# Reading an antibody interface on a DUF4242 domain

An aspartate in a loop gives this target site its character: a negative charge set beside a hydrophobic stretch of helix. An antibody facing it has to satisfy both. The target is a bacterial DUF4242 domain-containing protein, and the binder is an antibody Fv, a paired heavy and light variable domain. Every structure and binding effect described here was predicted by computation; none was measured, and whether any of these designs really binds is unknown.

Target sequence: MPRYLIERTFPDGLNLPMNDIGATALGGIIMRNAEKGVTWVQSFVSPDKSKSFCIYDSPSPEAIRSTAQKNSLPVDKITEVRVLDPYFYR

Starting binder, heavy then light variable domain: VH: QVQLVQSGAEVKKPGSSVKVSCKASGGTISDHRIGWVRQAPGQGLEWVGSVLQSRDSTNYARKFQGRVTITADKSSNIAYMELTSLRFEDTAVYYCARARKSENPPIFSSSSSSYDVWGQGTTVTVSS VL: QSALTQPPSASGSPGQSVTISCTGTYNLNIEYAYVSWYQQHAGKVPKLMIFETSKRPSGVPDRFSGSKSGNTASLTVSGLQAEDEADYYCSSYDNYRKRSVFGGGTKLTVL

Computed backbone of the complex, before any changes:
Amino acid sequence: MPRYLIERTFPDGLNLPMNDIGATALGGIIMRNAEKGVTWVQSFVSPDKSKSFCIYDSPSPEAIRSTAQKNSLPVDKITEVRVLDPYFYR
Amino acid sequence: QVQLVQSGAEVKKPGSSVKVSCKASGGTISDHRIGWVRQAPGQGLEWVGSVLQSRDSTNYARKFQGRVTITADKSSNIAYMELTSLRFEDTAVYYCARARKSENPPIFSSSSSSYDVWGQGTTVTVSS
Amino acid sequence: QSALTQPPSASGSPGQSVTISCTGTYNLNIEYAYVSWYQQHAGKVPKLMIFETSKRPSGVPDRFSGSKSGNTASLTVSGLQAEDEADYYCSSYDNYRKRSVFGGGTKLTVL
């Protein structure tokens, strides 16, 4: 499964609630992603919450854009990537 | 309290440009999103674009991209909308509006904009 | 035309309740977005009636209420009065495209 880095910008800052409402909304995002074979791996958020960097496994960039539109998440750039892990060099 | 006062009506020829001003009093604009909304005769409200000066954030509706420039000047407390290459279809009332600050933006989203203070509108007529 | 769909008209008699819908389209899902509602009398500037889907600004009567279920937001006007006759617009923020959108508007007639 190809791996992608997705960059997103949030002009007025991103709301990331760590509560039951946030967990429910995240569950919905995960389910809609799964319908297109898209799997969320990990995300990084800038300290000011103006940007996110999301790692997804997906069959294509098109599947990522389709799910992003359904989830109302911006997509500034999609880059196909491969894992480079320091553990591999031990 | 906060009031937005816009520049006066304008009559323009096709192909020319117009720059509408929006002066705030009783409050500041630099830390609020200032939007521009137009309404053609007998038509609904149409979002043109917005600016949030404090974050250097400007966004435009797709149909105006390349023809519109929206700015805000903190020192004068004036926002501007400039629309170029005017067409007959650009005949409308142009409103500026100041958005509320949201304490709780929508989940996994940026803050939405709800415009709670509106200018009086500026009529722009494009005719030969 | 708009990414938010409203009925073009609605009507009710004085004292009744009327509900105006605002539904997201394929191009804009509002399930997790805030929706705002604006009232505009003929020849007047728009007035914010509801923000953050269900909150009223100071000075807006509590007979105006907002709600949302799934991809459809609703403005309910209870105890309908003649002065409520106006055009009503919903609005939301398209987080995917980073722009605001207005619905096409609903003309409310008080019979």
């Amino acid at each position: 499964m190809p791996r992608y880095l997705i960059e997103r910008t949030f002009p007025d800052g991103l709301n990331l609630p760590m509560n039951d409402i946030g967990a429910t909304a995240l569950g919905g995002i995960i389910m809609r992603n799964a319908e297109k074979g898209v799997t969320w791996v990990q995300s990084f958020v800038s300290p000011d919450k103006s940007k996110s960097f999301c790692i997804y496994d997906s069959p294509s960039p098109e599947a990522i854009r389709s799910t992003a539109q359904k989830n109302s998440l911006p997509v500034d750039k999609i880059t196909e990537v491969r894992v480079l892990d320091p553990y591999f060099y031990r | 309290q906060v009031q937005l006062v816009q520049s006066g009506a304008e009559v323009k020829k096709p192909g020319s440009s117009v720059k509408v001003s929006c002066k705030a009093s009783g409050g500041t604009i630099s830390d609020h999103r200032i939007g521009w909304v137009r309404q053609a005769p007998g038509q609904g409200l149409e979002w043109v674009g917005s600016v949030l000066q404090s974050r250097d954030s400007t966004n435009y509706a797709r149909k105006f991209q390349g023809r519109v420039t929206i700015t805000a000047d903190k020192s004068s407390n004036i926002a501007y909308m400039e629309l170029t290459s005017l067409r007959f279809e650009d005949t409308a009332v142009y409103y500026c509006a100041r958005a509320r600050k949201s304490e709780n933006p929508p989940i996994f989203s940026s803050s939405s904009s709800s415009y709670d203070v509106w200018g009086q509108g500026t009529t722009v007529t494009v005719s030969s | 035309q708009s990414a938010l769909t409203q009925p073009p008209s609605a009507s009710g008699s004085p004292g009744q309740s009327v509900t105006i819908s605002c539904t997201g389209t394929y191009n804009l899902n509002i399930e997790y977005a805030y929706v705002s509602w604006y009232q505009q009398h003929a020849g007047k500037v728009p007035k914010l009636m509801i923000f953050e889907t269900s909150k009223r600004p100071s000075g807006v009567p509590d007979r105006f209420s907002g709600s949302k279920s799934g991809n459809t937001a609703s403005l309910t006007v209870s105890g309908l009065q003649a002065e409520d006759e106006a055009d009503y617009y919903c609005s939301s923020y398209d987080n995917y495209r980073k722009r605001s959108v207005f619905g096409g508007g609903t003309k409310l007639t008080v019979l």

Residues are numbered sequentially along each chain. The prefixes H: and L: mark the binder's heavy and light chains; residues without a prefix belong to the target. Each step altered the parent, meaning the best design so far, and a variant became the new parent only if it was predicted to bind better.

In the starting model, the aspartate, Asp12, formed a salt bridge with H:Arg33. The heavy chain's third loop, CDR-H3, ran past Asn15 and laid H:Ile107 and H:Phe108 against the helix around Ala25. The light chain's third loop, CDR-L3, covered Ser72 and its neighbors, with L:Lys98 paired to Asp76.

## Ser72 and the light-chain edge

The first step was H:P105L/L:Y96S. Consider this pair of changes, which was predicted to worsen binding, so the parent stayed. H:Leu105 kept the backbone hydrogen bond and the packing that H:Pro105 had made with Asn15. At the other site, L:Tyr96 had lain against Ala68, Gln69 and Ser72, whereas L:Ser96 reached only Ser72 and Leu73. New hydrogen bonds from H:Pro106 to Asn15 and from H:Ser111 to Asp12 did not make up the difference. The likelier weakness is the small serine, which offers less surface than an aromatic ring, though the two changes were not separated.

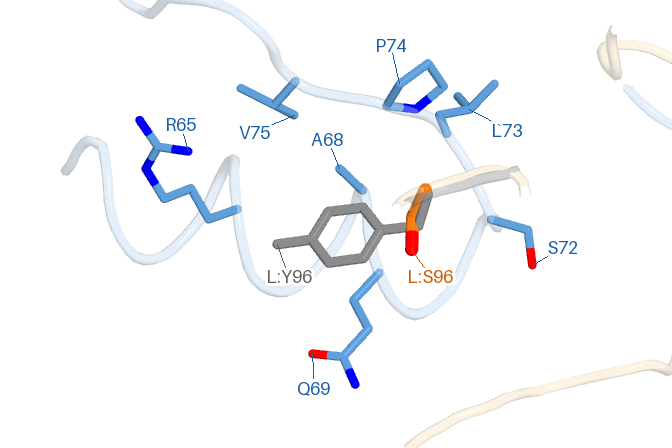
L:Y96S in close-up, with the old side chain gray, the new one orange and target residues including Ala68, Gln69 and Ser72 blue. These views use one predicted model apiece and draw its polar contacts as dashes; the text counts only contacts that most of the models share.

The next step was L:Y96F/L:R97L. Carrying both changes, the binder was predicted to attach less firmly, and the parent was kept. L:Phe96 held the same three neighbors as the tyrosine. L:Arg97 had only brushed Gln69, and L:Leu97 made no lasting contact. H:Ser111 even gained a hydrogen bond and packing with Asp12. These contacts do not clearly explain the loss.

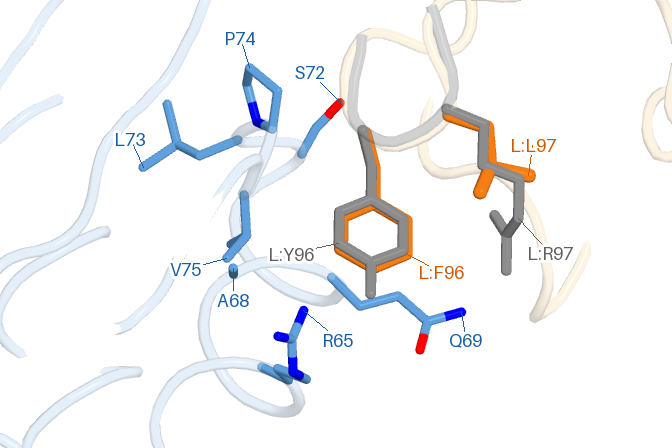
L:Y96F and L:R97L in close-up, with Ala68, Gln69 and Ser72 among the target residues drawn.

H:S57P/L:N95Y came next. Computationally, the binder carrying it compared very unfavorably with the parent, which remained in place. H:Ser57 had grazed Pro11, and H:Pro57 lost that touch. L:Asn95 had used its side chain to hydrogen-bond the backbone of Ser72; L:Tyr95 still lay against Ser72 but did not form that bond. Nearby, H:Ser109 lost its backbone pairing with Asn15, L:Tyr96 its packing on Ser72, and L:Lys98 its bond to the backbone of Thr9. Losing asparagine's polar contact probably contributed, but the pair leaves its share unknown.

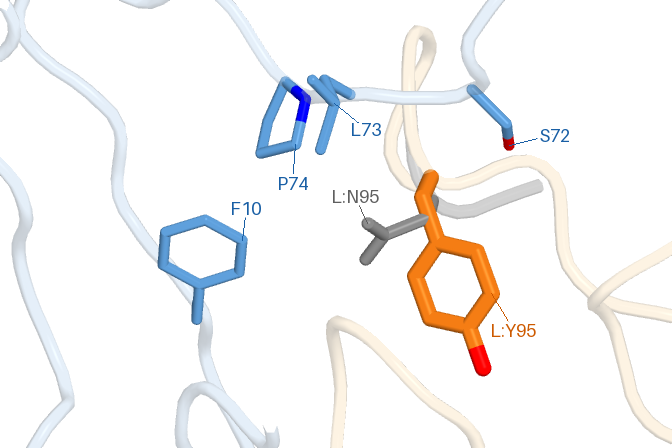
L:N95Y in close-up, with Phe10, Ser72, Leu73 and Pro74 drawn from the target.

## The hydrophobic helix face

Attention then moved to the aromatic residue of CDR-H3, with H:F108S/H:S111T. Once this variant is considered, predicted binding falls far below the parent's, so nothing was carried forward. H:Phe108 had packed against Leu16, Ala25, Leu26 and Ile29 while its backbone paired with Asn15. H:Ser108 lost all of that and met only Phe10. H:Thr111 gained a hydrogen bond to Asp12, and H:Arg33 and H:Arg55 found new bonds to the backbones of Pro11 and Asp48, yet contacts at Asn15 and Ser72 disappeared. A small polar side chain probably cannot replace a large aromatic one against these hydrophobic residues.

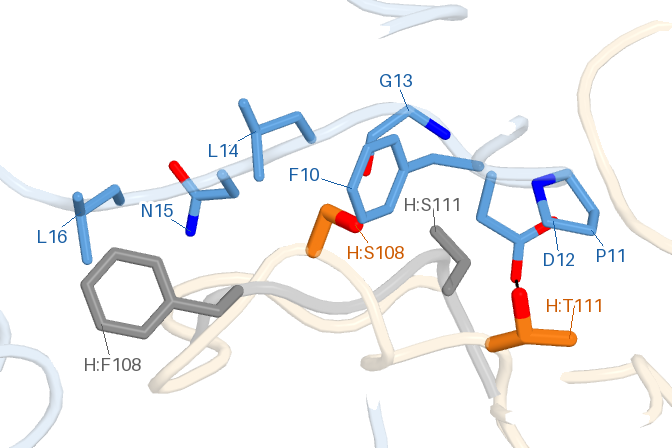
H:F108S and H:S111T in close-up, with target residues from Phe10 to Leu16 drawn.

A second small residue was tried at the same place in H:F108T/L:N95V. What this pair does to predicted binding is weaken it greatly, and the parent stood. The model did not settle on a dependable placement for either new side chain, so there are no new contacts to compare. Threonine, like serine, lacks the bulk and aromatic ring of phenylalanine, which may explain part of the loss. Valine also cannot make asparagine's side-chain hydrogen bond to Ser72, so blame cannot be divided.

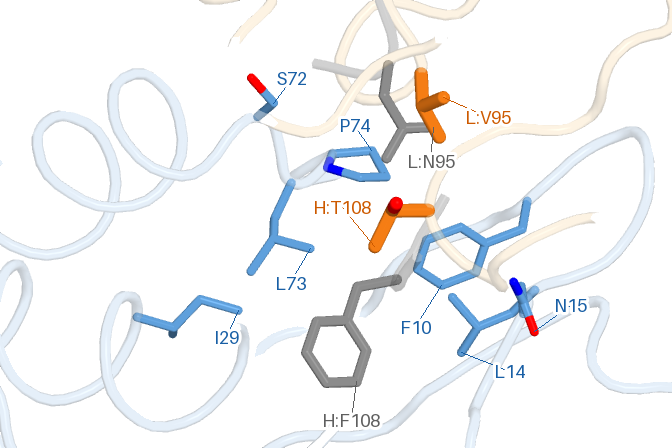
H:F108T and L:N95V laid onto the earlier design's pose, with Asn15, Ile29 and Ser72 among the target residues drawn.

## CDR-H3 beside Asp12 and Asn15

The next step was H:S109H/L:N29Q. Consider this pair, which was predicted to leave binding about where it was; the parent was retained. H:His109 kept the backbone pairing with Asn15 that H:Ser109 had made. L:Gln29 still brushed Ser72 but no longer Lys70, and H:Ser111 gained a hydrogen bond to Asp12. The preserved backbone contact fits the level result.

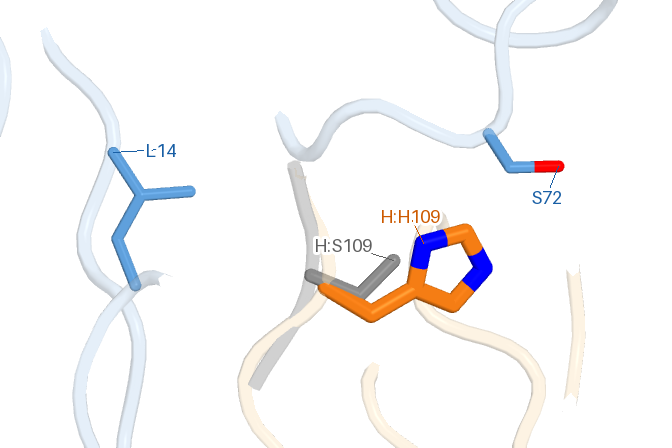
H:S109H in close-up, with Leu14 and Ser72 drawn from the target.

H:S110D/L:Y32F followed. Carrying it, the binder was predicted to attach less firmly, and the parent did not change. H:Ser110 had packed against Asp12 and hydrogen-bonded through its side chain to the backbones of Asp12 and Gly13. H:Asp110 kept only a glancing contact with Asp12. L:Phe32 touched Arg32 as lightly as the tyrosine had, while H:Pro106 gained a backbone bond to Asn15. Placing a negative side chain beside the negative Asp12 probably caused repulsion.

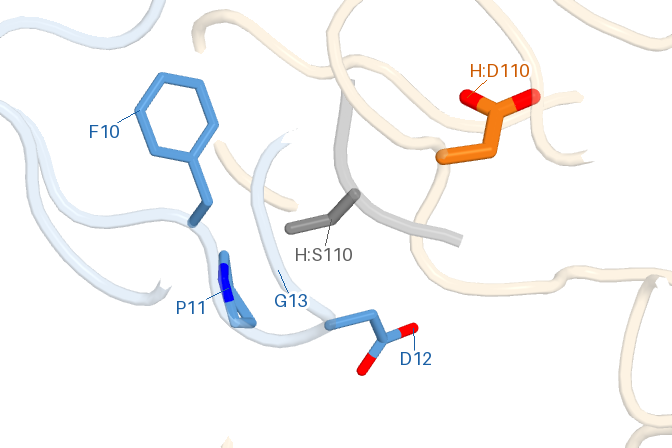
H:S110D in close-up, with Phe10, Pro11, Asp12 and Gly13 drawn from the target.

Next came H:N59G/H:S109A. Computationally, the binder carrying these changes compared unfavorably with the parent, which was kept. H:Gly59 gave up a faint contact with Pro11. H:Ala109 lost the backbone pairing with Asn15, leaving light touches on Asn15 and Gly13, although H:Ser111 gained a bond to Asp12. The missing backbone pairing may account for some of the loss, but the contacts do not show why alanine disturbed it when histidine had not.

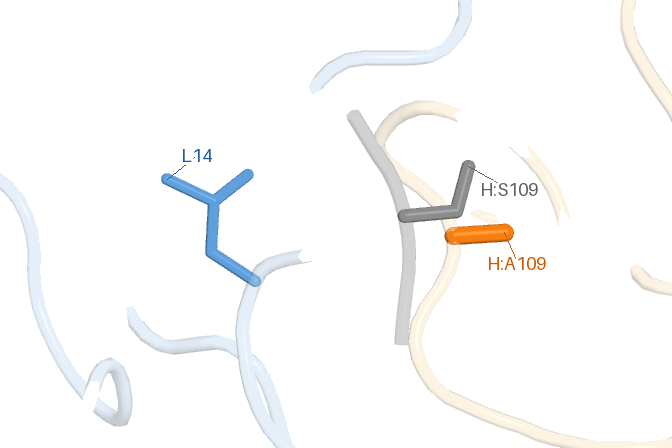
H:S109A in close-up, with Leu14 drawn from the target.

## Position 107, over Pro17 and Ala25

With H:I107P/L:R97E, the expected binding decreased relative to the parent, so the parent went forward unaltered. H:Ile107 had packed against Pro17, Ile21, Gly22 and Ala25; H:Pro107 kept only Pro17 and Ala25. L:Glu97 lost the arginine's faint contact with Gln69, and L:Tyr96 no longer packed against Ser72. H:Ser111 gained contacts with Asp12. Which change did the harm cannot be read from this pair.

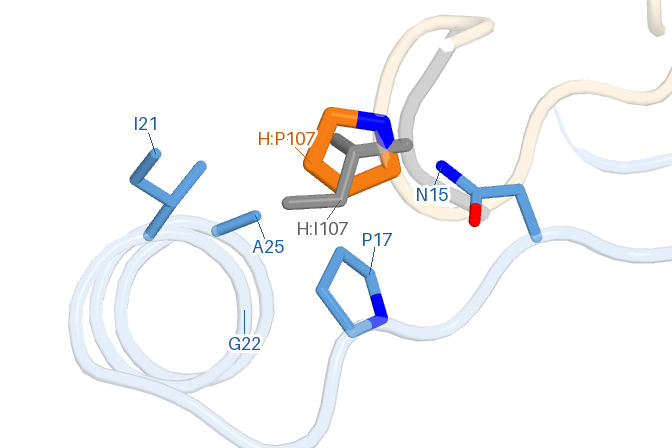
H:I107P in close-up, with Asn15, Pro17, Ile21, Gly22 and Ala25 drawn from the target.

H:I107R/L:Y26D put a charge at the same position. What it does to predicted binding is weaken it, and the parent was kept. H:Arg107 still lay against Pro17, Ile21 and Ala25, and H:Phe108 picked up Pro17 and Gly22. L:Asp26 gained a backbone hydrogen bond to Gln69. Contact was therefore not scarce; a charged side chain among largely nonpolar neighbors is a plausible cost.

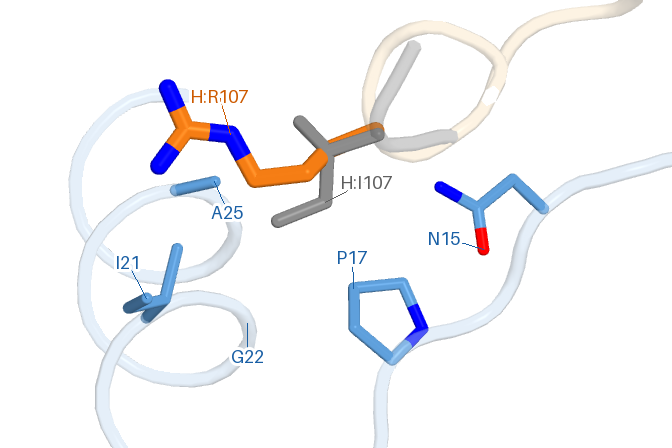
H:I107R in close-up, with Asn15, Pro17, Ile21, Gly22 and Ala25 drawn from the target.

The next pair, H:I107P/L:Y96F, combined two changes already met separately. Consider it, for it was predicted to improve binding, and it became the new parent. H:Pro107 kept Pro17, Ile21 and Ala25, losing only Gly22. L:Phe96 held Ala68, Gln69 and Ser72 just as the tyrosine had, so the hydroxyl was apparently dispensable there. Both changes had earlier appeared in weaker variants, each time beside a replacement of L:Arg97. That casts suspicion on losing the arginine, without proving it.

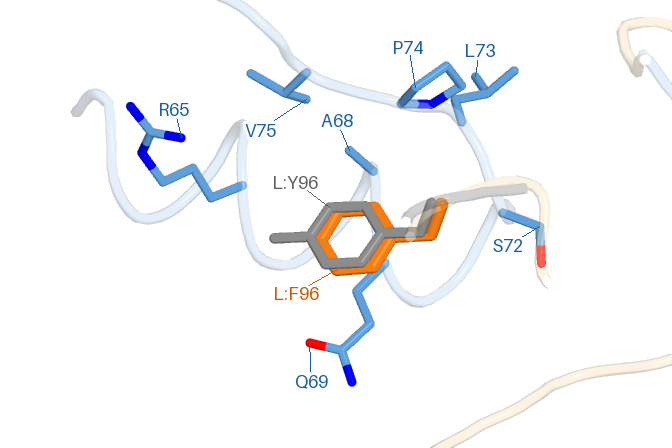
L:Y96F in close-up, with Ala68, Gln69 and Ser72 among the target residues drawn.

## CDR-L3 from Gln69 to Asp76

From this new parent, H:P106K/L:R97D was tried. Carrying it, the binder was predicted to attach far less firmly, and the parent held its place. H:Lys106 brushed Asn15 much as the proline had, but L:Asp97 lost its touch on Gln69. L:Phe96 let go of Ala68 and Gln69, and H:Ser109 lost its pairing with Asn15. New bonds from H:Arg55 to the backbones of Asp12 and Asp48 did not compensate. The lost aromatic packing is a likely contributor, though neither change can be singled out.

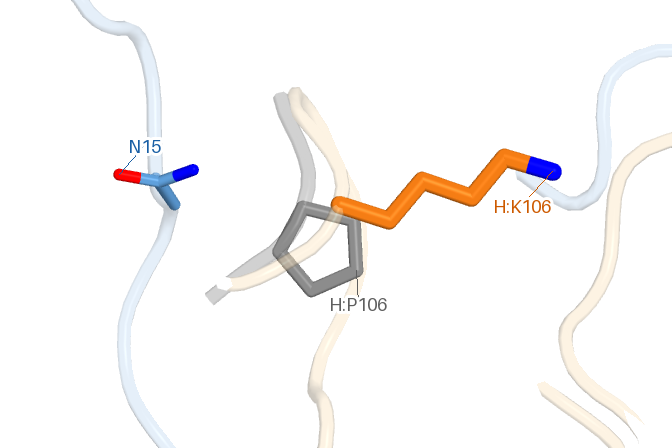
H:P106K in close-up, with Asn15 drawn from the target.

L:R97Y/L:K98V changed two neighbors together. Computationally, the resulting binder compared very unfavorably with the parent, which was kept. L:Tyr97 actually gained packing and a hydrogen bond with Gln69. L:Lys98, however, had bridged to Asp76, bonded to the backbone of Thr9 and packed against Pro11 and Pro74; L:Val98 only grazed Pro11. Uncharged valine cannot form a salt bridge with Asp76, which probably explains much of the drop.

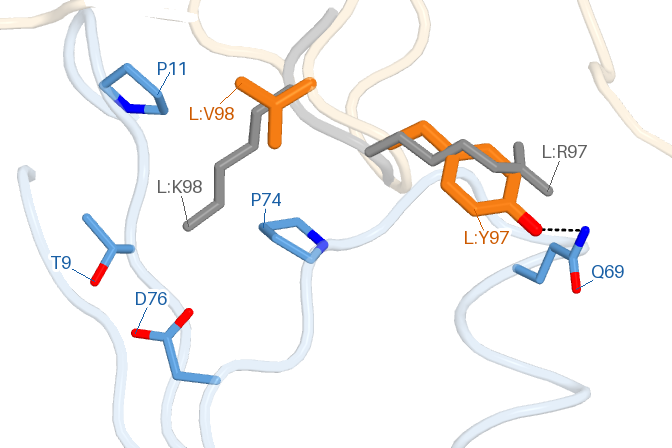
L:K98V and L:R97Y in close-up, with Thr9, Pro11, Gln69, Pro74 and Asp76 drawn from the target.

## From Asn15 across to Ser72

H:S109Y/H:S112A returned to CDR-H3. With this variant, binding was expected to increase relative to the parent, and it became the new parent. H:Tyr109 kept the backbone pairing with Asn15 and added packing and a hydrogen bond with Ser72. H:Ala112 lost a faint touch on Asp12. H:Ser57 now packed against Pro11, H:Pro106 bonded to Asn15 through its backbone, and L:Tyr32 hydrogen-bonded Arg32. Tyrosine's larger, partly polar side chain plausibly helped by adding contact at Ser72.

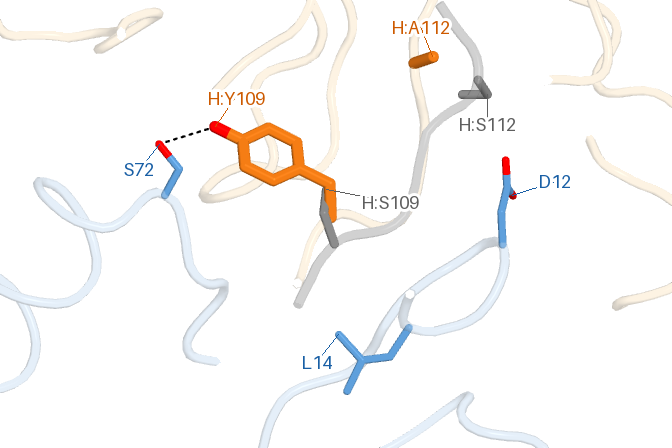
H:S109Y and H:S112A in close-up, with Asp12, Leu14 and Ser72 drawn from the target.

H:F108L/H:Y109W then altered two adjacent residues. What it does to predicted binding is weaken it greatly, so the parent remained. Neither new side chain had a dependable modelled position, and the contacts cannot explain the result. Losing phenylalanine's aromatic ring is one possible cause, but the tryptophan change came with it.

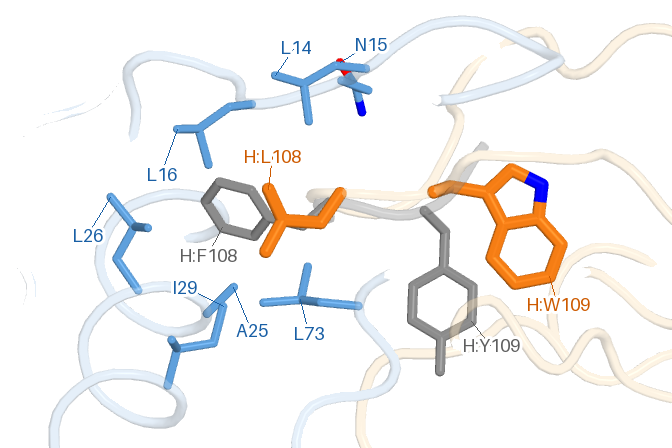
H:F108L and H:Y109W in close-up, with Asn15, Leu16, Ala25, Leu26 and Ile29 among the target residues drawn.

Leucine appeared again in H:F108L/H:S110K. Consider this pair, which was predicted to worsen binding greatly; the parent was not replaced. H:Leu108 kept the backbone pairing with Asn15 but packed against Ile29 and Leu73, giving up Leu16, Ala25 and Leu26. H:Lys110 packed against Asp12 and paired with Gly13 through its backbone, losing serine's side-chain bonds and its contact with Phe10. H:Tyr109 also lost its pairing with Asn15. Leucine is hydrophobic but smaller than phenylalanine, so it probably covered this surface less well.

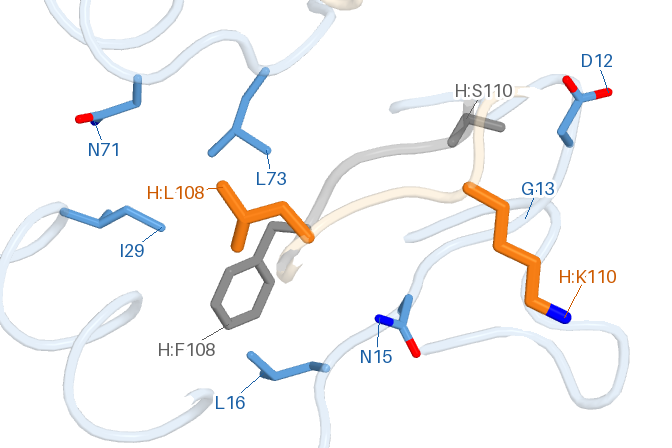
H:F108L and H:S110K in close-up, with Asp12, Gly13, Asn15, Ile29 and Leu73 among the target residues drawn.

## The final design and what this target wants

The best design overall was the parent left standing after these steps, carrying H:I107P, H:S109Y, H:S112A and L:Y96F. It was predicted to bind far better than the starting antibody.

Final binder, heavy then light variable domain: VH: QVQLVQSGAEVKKPGSSVKVSCKASGGTISDHRIGWVRQAPGQGLEWVGSVLQSRDSTNYARKFQGRVTITADKSSNIAYMELTSLRFEDTAVYYCARARKSENPPPFYSSASSYDVWGQGTTVTVSS VL: QSALTQPPSASGSPGQSVTISCTGTYNLNIEYAYVSWYQQHAGKVPKLMIFETSKRPSGVPDRFSGSKSGNTASLTVSGLQAEDEADYYCSSYDNFRKRSVFGGGTKLTVL

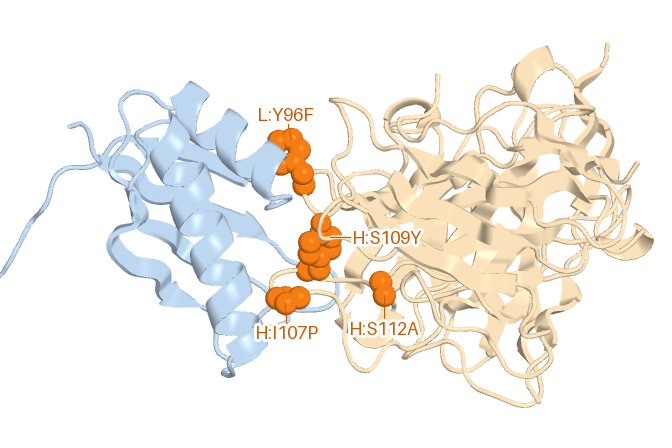
The whole final complex, with the target pale blue, the binder pale orange and the side chains that differ from the start shown as orange spheres.

The predictions favor a large aromatic side chain at H:108, against Leu16, Ala25, Leu26 and Ile29. Serine, threonine and leucine all accompanied large losses there, though always with a second change. At H:107, beside Pro17 and Ala25, they favor a compact nonpolar residue: proline was part of an improvement, while arginine was not supported.

Around Asp12, the predictions favor keeping H:Arg33 as its charge partner, a role never tested by replacement, and a small polar serine at H:110. Aspartate and lysine at H:110 both came with losses. At H:109, tyrosine is favored for reaching Ser72 while keeping the backbone pairing with Asn15; histidine was tolerated, and alanine lost that pairing.

On the light chain, the predictions favor asparagine at L:95 to bond the backbone of Ser72, an aromatic at L:96 to cover Ala68 and Gln69, and lysine at L:98 to pair with Asp76. L:Arg97 is best left alone: every replacement came with weaker predicted binding, although its contacts were slight and no variant isolated it. Above all, the predictions advise against trading the aromatic at H:108 or the positive charge at L:98 for a few new contacts elsewhere.